Side-chain substitutions in an antibody Fv designed against YhbY

The target was YhbY, a small RNA-binding protein of Gammaproteobacteria involved in ribosome assembly. The binding site consisted mostly of loops, bringing the amino terminus together with a carboxy-terminal stretch of acidic and nonpolar residues, with smaller contributions from helices and strands.

Target sequence: MNDRQKRHLRGLAHALKPVVMIGNKGLTDTVLAEIDTALAHHELIKVKLSGADKATKQVFLDKITHQHHAVLINIVGHTAILYRPADDPKIILPR

Starting Fv: VH: EVTLKESGPALVKPTQTLTLTCTFSGFSVSSSTMRAGWIRQPPGKALEWLANIGSEDTKLYNPSLKNRLTISKDTSKNQVVLTMTNMDPVDTATYYCARVKRGTFIVWGQGTMVTVSS VL: DIQMTQSPSSLSASVGDRVTITCLASEDVYRGLAWYQQKPGKAPKLLIYAADSLQSGVPSRFSGSGSGTDYTLTISSLQPEDFATYYCQQGFYNDFTFGGGTKVEIK

Computed backbone of the complex, before any changes:
């Protein structure tokens, strides 16, 4: 994904609120399924990562992006911005 | 069983507009899960994507052909329609319609050959 | 636009051989990668979606692998009916692109 596309998604994400939270139990199967459902519905989501150290957050994000075929757009504080185009896409990426 | 069948002219003159239809059998184009696309293949050459249409009438076009393409649904005939303007001999190809799921063309029609020649 | 480069463009192999076809994307396609088989005079048929998921009804000798920019289709034991041209296709972005194709000839 090129820098212009990432900037576009960051701009759209600015006003979004987290729709999924990874809590003290970590990245459970239930949380993974919740993230998949949110990506399918919204395409661009914020996921709050609380209670985990930096290394653990990276392991979680690597697993999410690999299993759900999603892009990590950026991390702002304890919030990750994730993107996956839907089957009927609402977000059109710039060229 | 869902099947797709392309229909349209076998021969088109240069500068004319091509209209192709894709008729669905065993599935409604009005379904909330219906997504379709058009792909072409010049003789002996690679596949080239043209356009997609989604269940909410979201339309995607190949950027190199965007100004020449229009995709739509005709729900009364259970069809997806592709229009391509200003045809040229380089547009000679087999044209396929296909069902789209998760960025993939999961079910293809048999294809229809369109020759552009004077 | 995302360019998909397939290699080799053609190959010849014997029945029973292991065949490997590669697809290189010009940038990361996030495993949004499909493989198709096309026999002469026929429409393409989906083999693999999401880089490594086997489509229903496709023989298990077909497998996909890869991530990032590098993807591979493997036929573990080539059969006479596998004579065809194979295409990769990226479907992650809103402009879908195909590789140039790999023609597999059986000797």
């Amino acid at each position: 994904m090129n820098d212009r596309q990432k900037r576009h998604l960051r701009g759209l994400a600015h006003a979004l609120k987290p729709v999924v939270m990874i809590g003290n139990k970590g990245l459970t199967d239930t949380v993974l399924a919740e993230i998949d459902t949110a990506l399918a519905h919204h395409e661009l989501i914020k996921v709050k990562l609380s209670g985990a150290d930096k290394a653990t957050k990276q392991v979680f994000l690597d697993k999410i992006t690999h299993q759900h075929h999603a892009v990590l757009i950026n991390i702002v504080g304890h919030t990750a911005i994730l993107y996956r185009p839907a089957d009927d896409p609402k977000i059109i990426l710039p060229r | 069983e869902v099947t797709l069948k392309e229909s349209g002219p076998a021969l088109v003159k240069p500068t004319q507009t091509l209209t192709l239809t894709c008729t669905f059998s065993g599935f409604s184009v009005s379904s909330s899960t219906m997504r379709a696309g058009w792909i072409r293949q010049p003789p002996g050459k690679a596949l080239e994507w043209l356009a997609n249409i989604g269940s909410e009438d979201t339309k995607l076009y190949n950027p190199s052909l965007k100004n020449r393409l229009t995709i739509s649904k005709d729900t009364s005939k259970n069809q997806v329609v592709l229009t391509m303007t200003n045809m040229d001999p380089v547009d000679t190809a087999t044209y396929y319609c296909a069902r789209v799921k998760r960025g993939t063309f999961i079910v293809w029609g048999q294809g229809t050959m369109v020759t552009v020649s004077s | 636009d995302i360019q998909m480069t397939q290699s080799p463009s053609s190959l010849s192999a014997s029945v029973g051989d292991r065949v490997t076809i590669t697809c290189l994307a010009s940038e990361d396609v996030y495993r949004g990668l499909a493989w198709y088989q096309q026999k002469p005079g026929k429409a393409p048929k989906l083999l693999i979606y999401a880089a490594d998921s086997l489509q229903s009804g496709v023989p298990s000798r077909f497998s996909g692998s890869g991530s990032g920019t590098d993807y591979t289709l493997t036929i573990s034991s080539l059969q006479p009916e596998d004579f065809a041209t194979y295409y990769c296709q990226q479907g992650f972005y809103n402009d879908f692109t195909f590789g140039g194709g790999t023609k597999v000839e059986i000797k």

All structures and binding effects described here were computed, and none of the antibodies was made or assayed. Antibody residues are labelled heavy or light and numbered sequentially along each chain, without a standard antibody scheme.

In the starting model, heavy R35 and R102 met target D87, heavy S55 and T58 met target D88, and heavy L60 lay against target P89. Light Y30 and Y93 hydrogen-bonded to the backbone of target M1, while light F92 covered target V71, Y83 and P85. Each step modified the best design so far, called the reference, and was judged against it.

The first step combined heavy G54->R with light R31->L and was predicted to destabilize the complex severely. Heavy G54, in CDR-H2, had grazed target D88, and light R31, in CDR-L1, had rested on target H66. The variant could not be placed reliably on the target, so there were no new contacts to interpret. The starting design remained the reference.

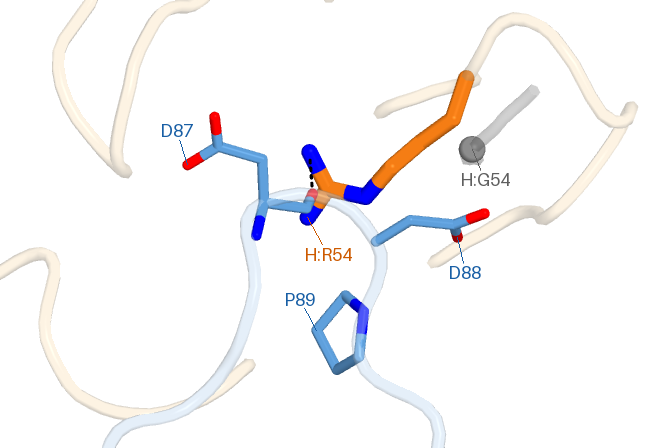
Heavy G54->R near target D87, D88 and P89, with the old side chain in gray, the new one in orange and target residues in blue. In every panel, a dashed line is a polar contact in that particular model; the text counts only contacts that most of the models share.

In step 2, light R31->Y was predicted to stabilize the complex. The tyrosine kept the contact with target H66 and also reached target H69, suggesting that an aromatic ring suited this pair of histidines better than a flexible, positively charged chain. The variant became the reference, even though heavy R102 now lay near the like charge of target R84.

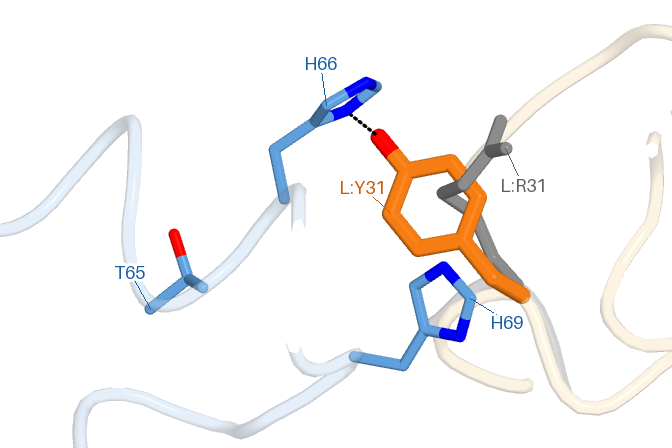
Light R31->Y beside target T65, H66 and H69.

Heavy R35->I, heavy L60->I and light F92->V, made together in step 3, left predicted stability about the same. Heavy I35 gave up a salt bridge to target D88, heavy I60 only brushed target P89 and I92, and light V92 lost the packing of the aromatic ring. New hydrogen bonds from heavy E56 and T58 to target D88 may have compensated. The reference was retained.

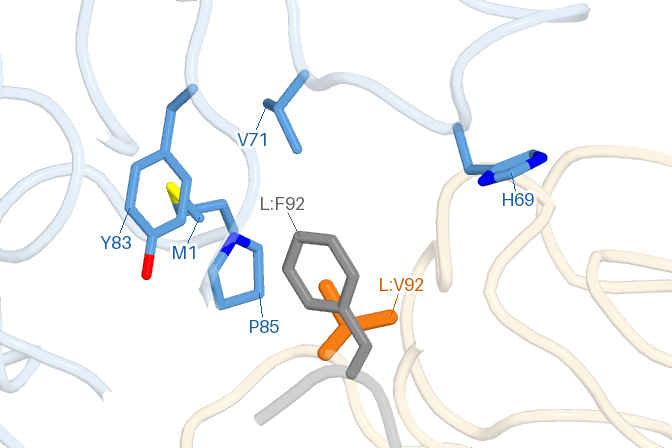
Light F92->V with target V71, Y83 and P85.

Step 4 paired heavy G54->H with light F92->M, and the prediction was a large destabilization. No dependable binding arrangement emerged. Both variants that replaced heavy G54 had ended this way, so there may have been little room for a bulky side chain beside target D88, although each carried a second substitution. The pair was discarded.

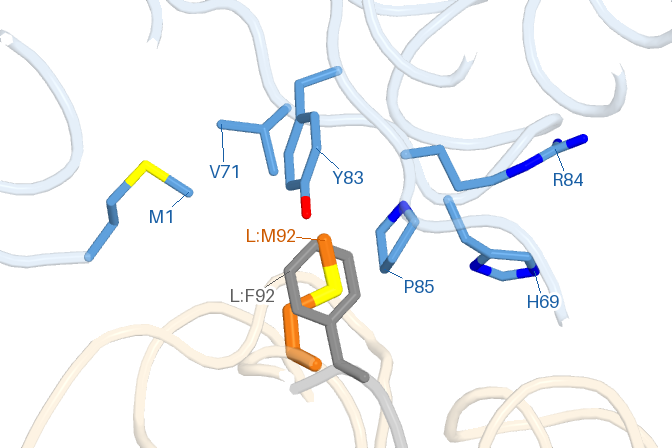
Light F92->M among target M1, V71, Y83 and P85.

With heavy S55->R and heavy G103->N, step 5 brought no appreciable change in predicted stability. Heavy R55 kept the backbone hydrogen bond to target D88 and traded the serine's side-chain bond for a salt bridge. Heavy N103 bonded to the backbone of target A86, whereas the glycine had made no steady contact. These added interactions yielded no net benefit, and the reference stood.

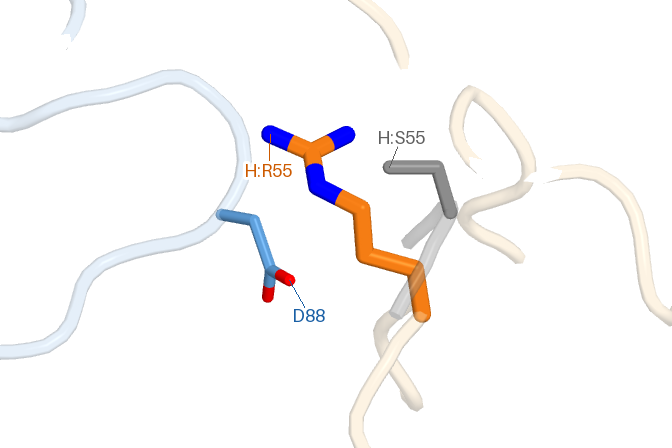
Heavy S55->R next to target D88.

Light N94->E, in step 6, was predicted to destabilize the complex and was dropped. Both residues at this CDR-L3 position skimmed target P89, I91 and I92, but the glutamate lost a faint contact with target L93. So small a difference explained little, though placing a charge beside nonpolar residues may have carried a desolvation cost.

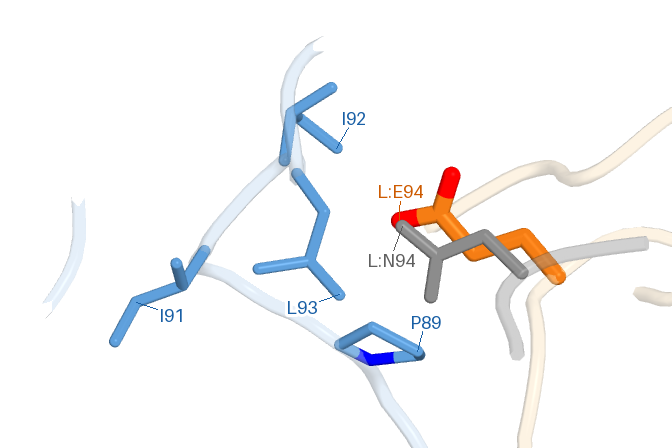
Light N94->E alongside target P89, I91, I92 and L93.

Step 7 introduced heavy E56->D, T58->F and V100->R, which together were predicted to stabilize the complex. In CDR-H3, where the valine had made no lasting contact, heavy R100 formed a hydrogen bond to the backbone of target D87 and a salt bridge to target D88. Heavy F58 extended the threonine's packing from target D88 to P89, while the shorter heavy D56 withdrew from target D88. This step alone could not apportion the credit, and all three entered the reference.

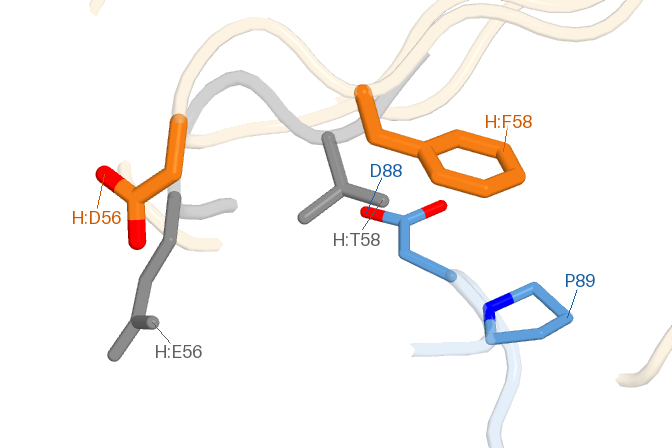
Heavy T58->F and E56->D near target D88 and P89.

In step 8, heavy R100->L and light Y31->R were predicted to destabilize the complex strongly. The leucine made neither of the arginine's bonds to target D87 and D88, and heavy D56 now sat near the like charge of target D88. Light R31 still contacted the target histidines, so the more visible damage lay in the heavy chain. Neither substitution was kept.

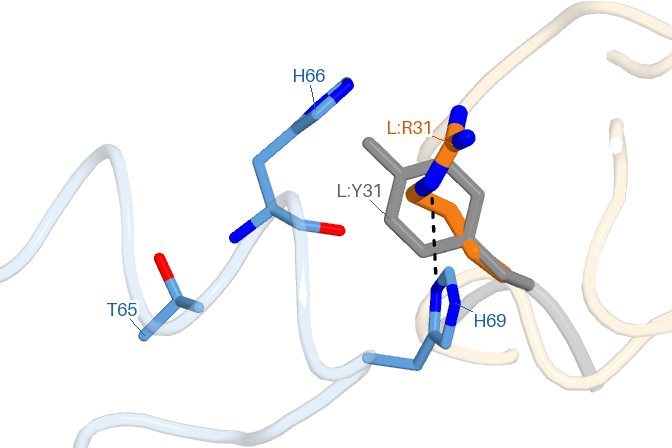
Light Y31->R facing target T65, H66 and H69.

Heavy R100->N was made alone in step 9, and a large destabilization was predicted. Like leucine, asparagine lost the bonds to target D87 and D88 and left heavy D56 close to target D88. This isolated the importance of heavy R100, which stayed in the reference. Polarity alone appeared insufficient, and the acidic loop probably called for arginine's reach and positive charge.

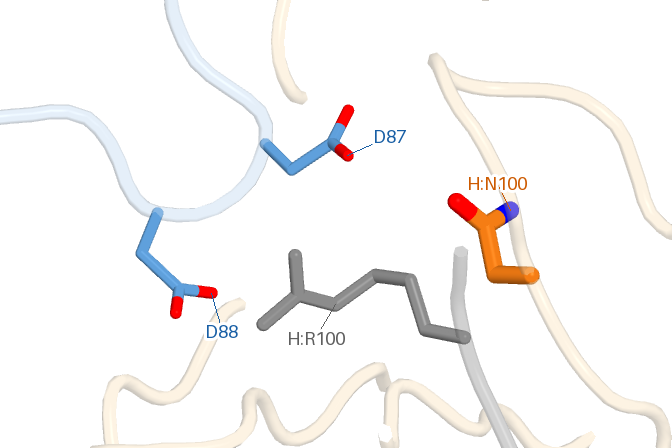
Heavy R100->N with target D87 and D88.

Step 10, heavy M34->R with heavy F58->V, was predicted to be roughly neutral. Neither residue at heavy position 34 engaged the target steadily. Heavy V58 replaced the ring's packing against target D88 and P89 with glancing contacts to target P89 and I92, suggesting that the ring was dispensable. The reference did not change.

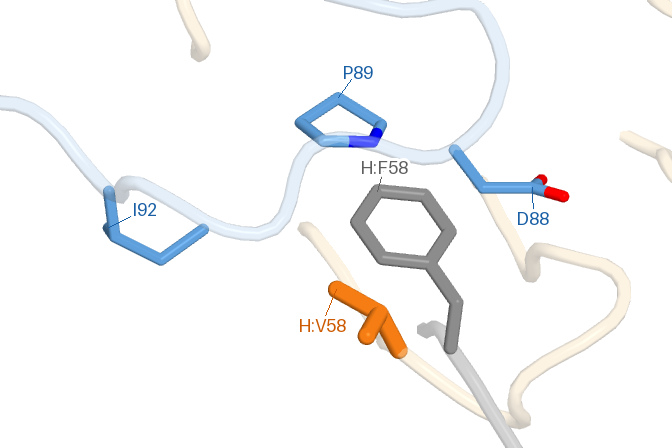
Heavy F58->V beside target D88, P89 and I92.

Heavy K101->E and G103->R followed in step 11 and were predicted to stabilize the complex. The glycine had only grazed target D87, whereas heavy R103 lay against target P85 and hydrogen-bonded to the backbone of target A86. Heavy position 101 made no steady contact before or after, though glutamate may have balanced the arginines around it in CDR-H3. Heavy R100 lost its salt bridge but kept its bond to the backbone of target D87. Both substitutions were carried forward.

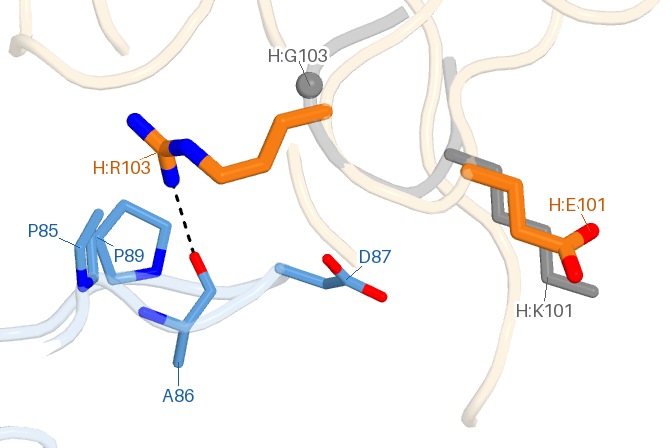
Heavy G103->R and K101->E near target P85, A86 and D87.

For light Y30->K, in step 12, the prediction was a sharply destabilized complex. The tyrosine had packed against target M1 and V71 and bonded to the backbone of M1. Lysine turned toward target H69, A70 and V71, bonding to the backbone of A70, and light F92 lost contact with target M1 and Y83. The tyrosine, which was retained, seemed to organize the surrounding patch.

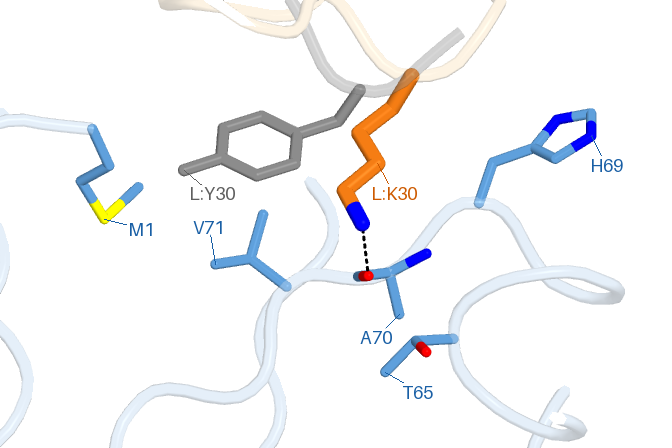
Light Y30->K among target M1, H69, A70 and V71.

Step 13 combined heavy R102->L, light Y30->R and light F92->Y and was predicted to destabilize the complex greatly. Light R30 let go of target M1, and light Y92 exchanged target M1 and Y83 for packing and a hydrogen bond at target H69. Light Y93 also lost its bond to target M1. Gains such as a bond from the backbone of heavy L102 to target D87 did not compensate. A looser hold on the target's amino terminus was again a plausible cause, and the set was rejected.

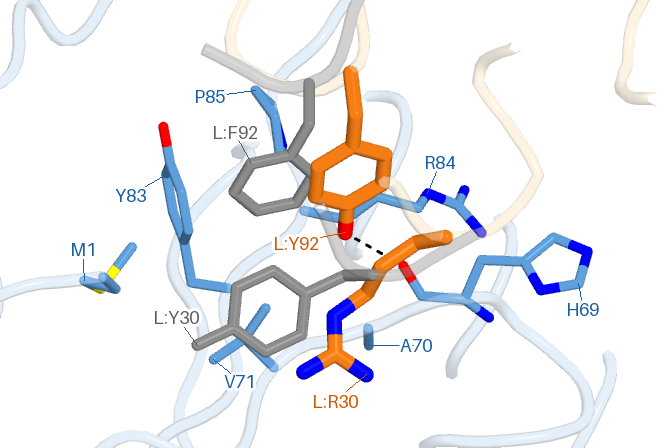
Light F92->Y and Y30->R with target M1, H69, V71, Y83 and P85.

On its own in step 14, light Y31->R was predicted to destabilize the complex. Arginine touched target H66 and H69 but lacked the hydrogen bond that tyrosine by now made to H66. As in step 2, the tyrosine was favored, and simply reaching both histidines was apparently not enough. The reference kept light Y31.

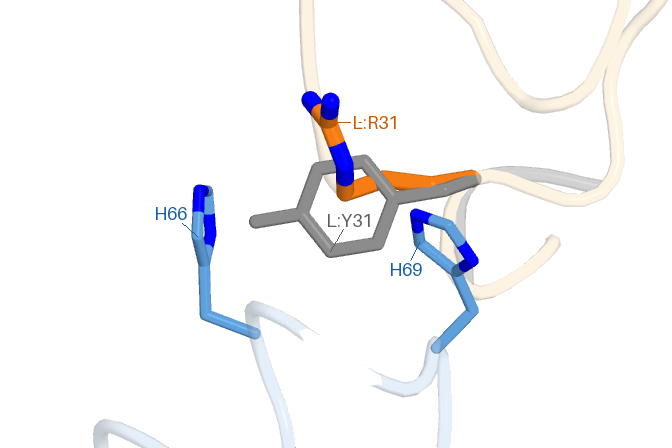
Light Y31->R next to target H66 and H69.

Destabilization was the prediction for step 15, which joined heavy S55->H, heavy R100->N and light N94->V.

Let me restate that step in order: heavy H55 lost the serine's hydrogen bonding to target D88, and heavy N100 lost the bond to target D87. Light V94 rested on target P89, giving up the asparagine's packing against target I92 and its bond to the backbone of target L93. Each substitution removed a polar interaction, so none could be blamed alone, and none was adopted.

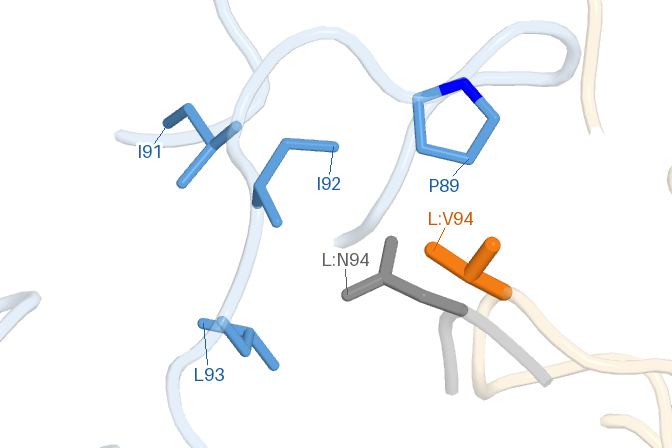
Light N94->V near target P89, I91, I92 and L93.

Heavy R35->H and light Y30->F, in step 16, were predicted to make the complex less stable. Heavy H35, in CDR-H1, hydrogen-bonded to target D88 but lacked the arginine's salt bridges to target D87 and D88. Light F30 preserved the packing against target M1 and V71 but had no hydroxyl to offer the M1 backbone. Either loss could have mattered, and the reference stood.

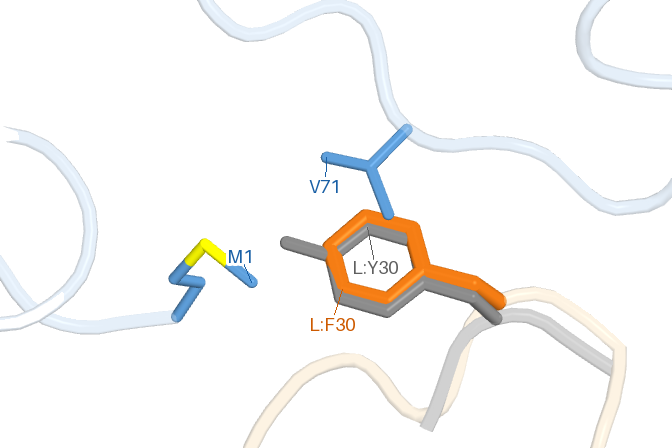
Light Y30->F beside target M1 and V71.

Step 17 made the single substitution light N94->F, with a predicted destabilization. The ring lay against target P85, P89 and L93, but the packing with target I92 and the bond to the backbone of target L93 disappeared. Light Y93 also lost its contact with target L93. The added nonpolar surface apparently did not repay these losses, and the asparagine stayed.

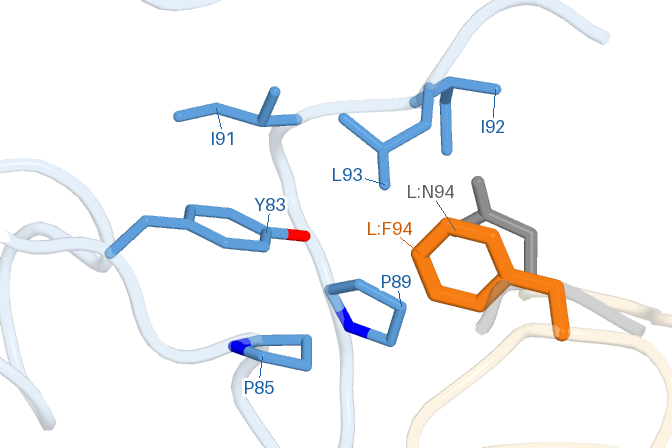
Light N94->F among target P85, P89, I92 and L93.

In step 18, heavy R102->K, light Y31->P and light N94->Y were predicted to destabilize the complex severely. Heavy K102 bonded through its backbone to target D87, and light Y94 kept a bond to target L93 while shifting its packing to target L93 and R95. Light P31, however, lost the hydrogen bond to target H66 and may have distorted CDR-L1, and heavy S55 no longer bonded to target D88. These effects could not be separated, and the variant was set aside.

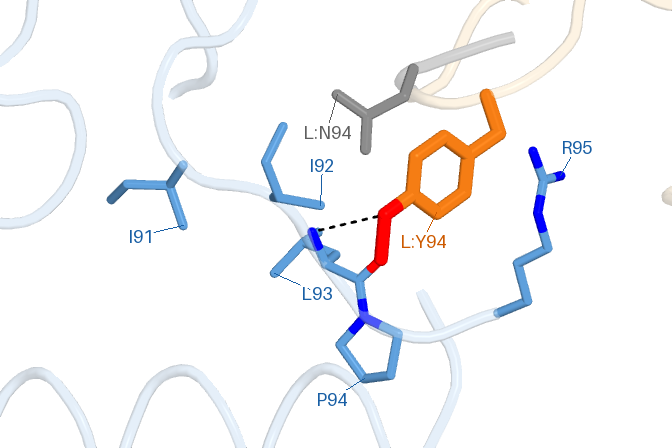
Light N94->Y alongside target I92, L93 and R95.

The best design overall was the reference established in step 11, whose complex was predicted to be far more stable than that of the starting Fv. It carried light R31->Y and heavy E56->D, T58->F, V100->R, K101->E and G103->R.

Final Fv: VH: EVTLKESGPALVKPTQTLTLTCTFSGFSVSSSTMRAGWIRQPPGKALEWLANIGSDDFKLYNPSLKNRLTISKDTSKNQVVLTMTNMDPVDTATYYCARRERRTFIVWGQGTMVTVSS VL: DIQMTQSPSSLSASVGDRVTITCLASEDVYYGLAWYQQKPGKAPKLLIYAADSLQSGVPSRFSGSGSGTDYTLTISSLQPEDFATYYCQQGFYNDFTFGGGTKVEIK

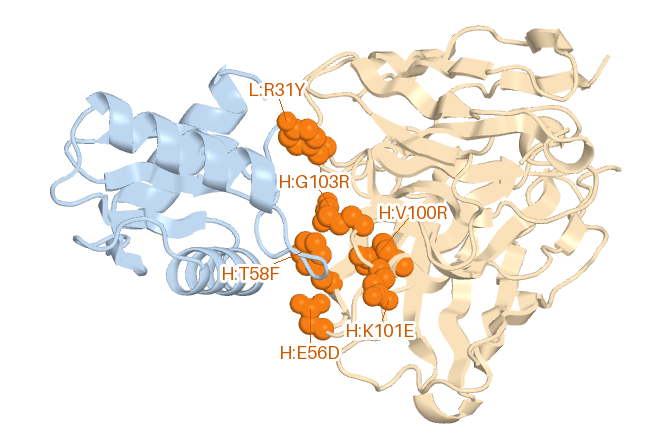
The whole final complex, with the target in pale blue, the Fv in pale orange and the side chains that differ from the start as orange spheres.

Along target P85 to D88, the predictions favored long, positively charged hydrogen-bond donors. Heavy R100 had the clearest support, with leucine and asparagine variants faring poorly. Heavy R103 arrived as part of a favorable pair, while heavy R35 and S55 bonded to the target aspartates but could be replaced in some combinations. Heavy positions 58 and 60 appeared tolerant, whereas bulky residues at heavy G54 looked risky, although they were never tried alone.

On the light chain, the predictions favored aromatic rings and well-placed neutral polar groups: light Y30 against target M1 and V71, light Y31 against target H66 and H69, and the small amide of light N94 at the backbone of target L93. Light F92 and Y93 completed this surface, though neither was varied in isolation. The changes to avoid were basic residues at light positions 30 and 31 and an acidic or bulky residue at light position 94, where new packing did not make up for the contacts it displaced in the models.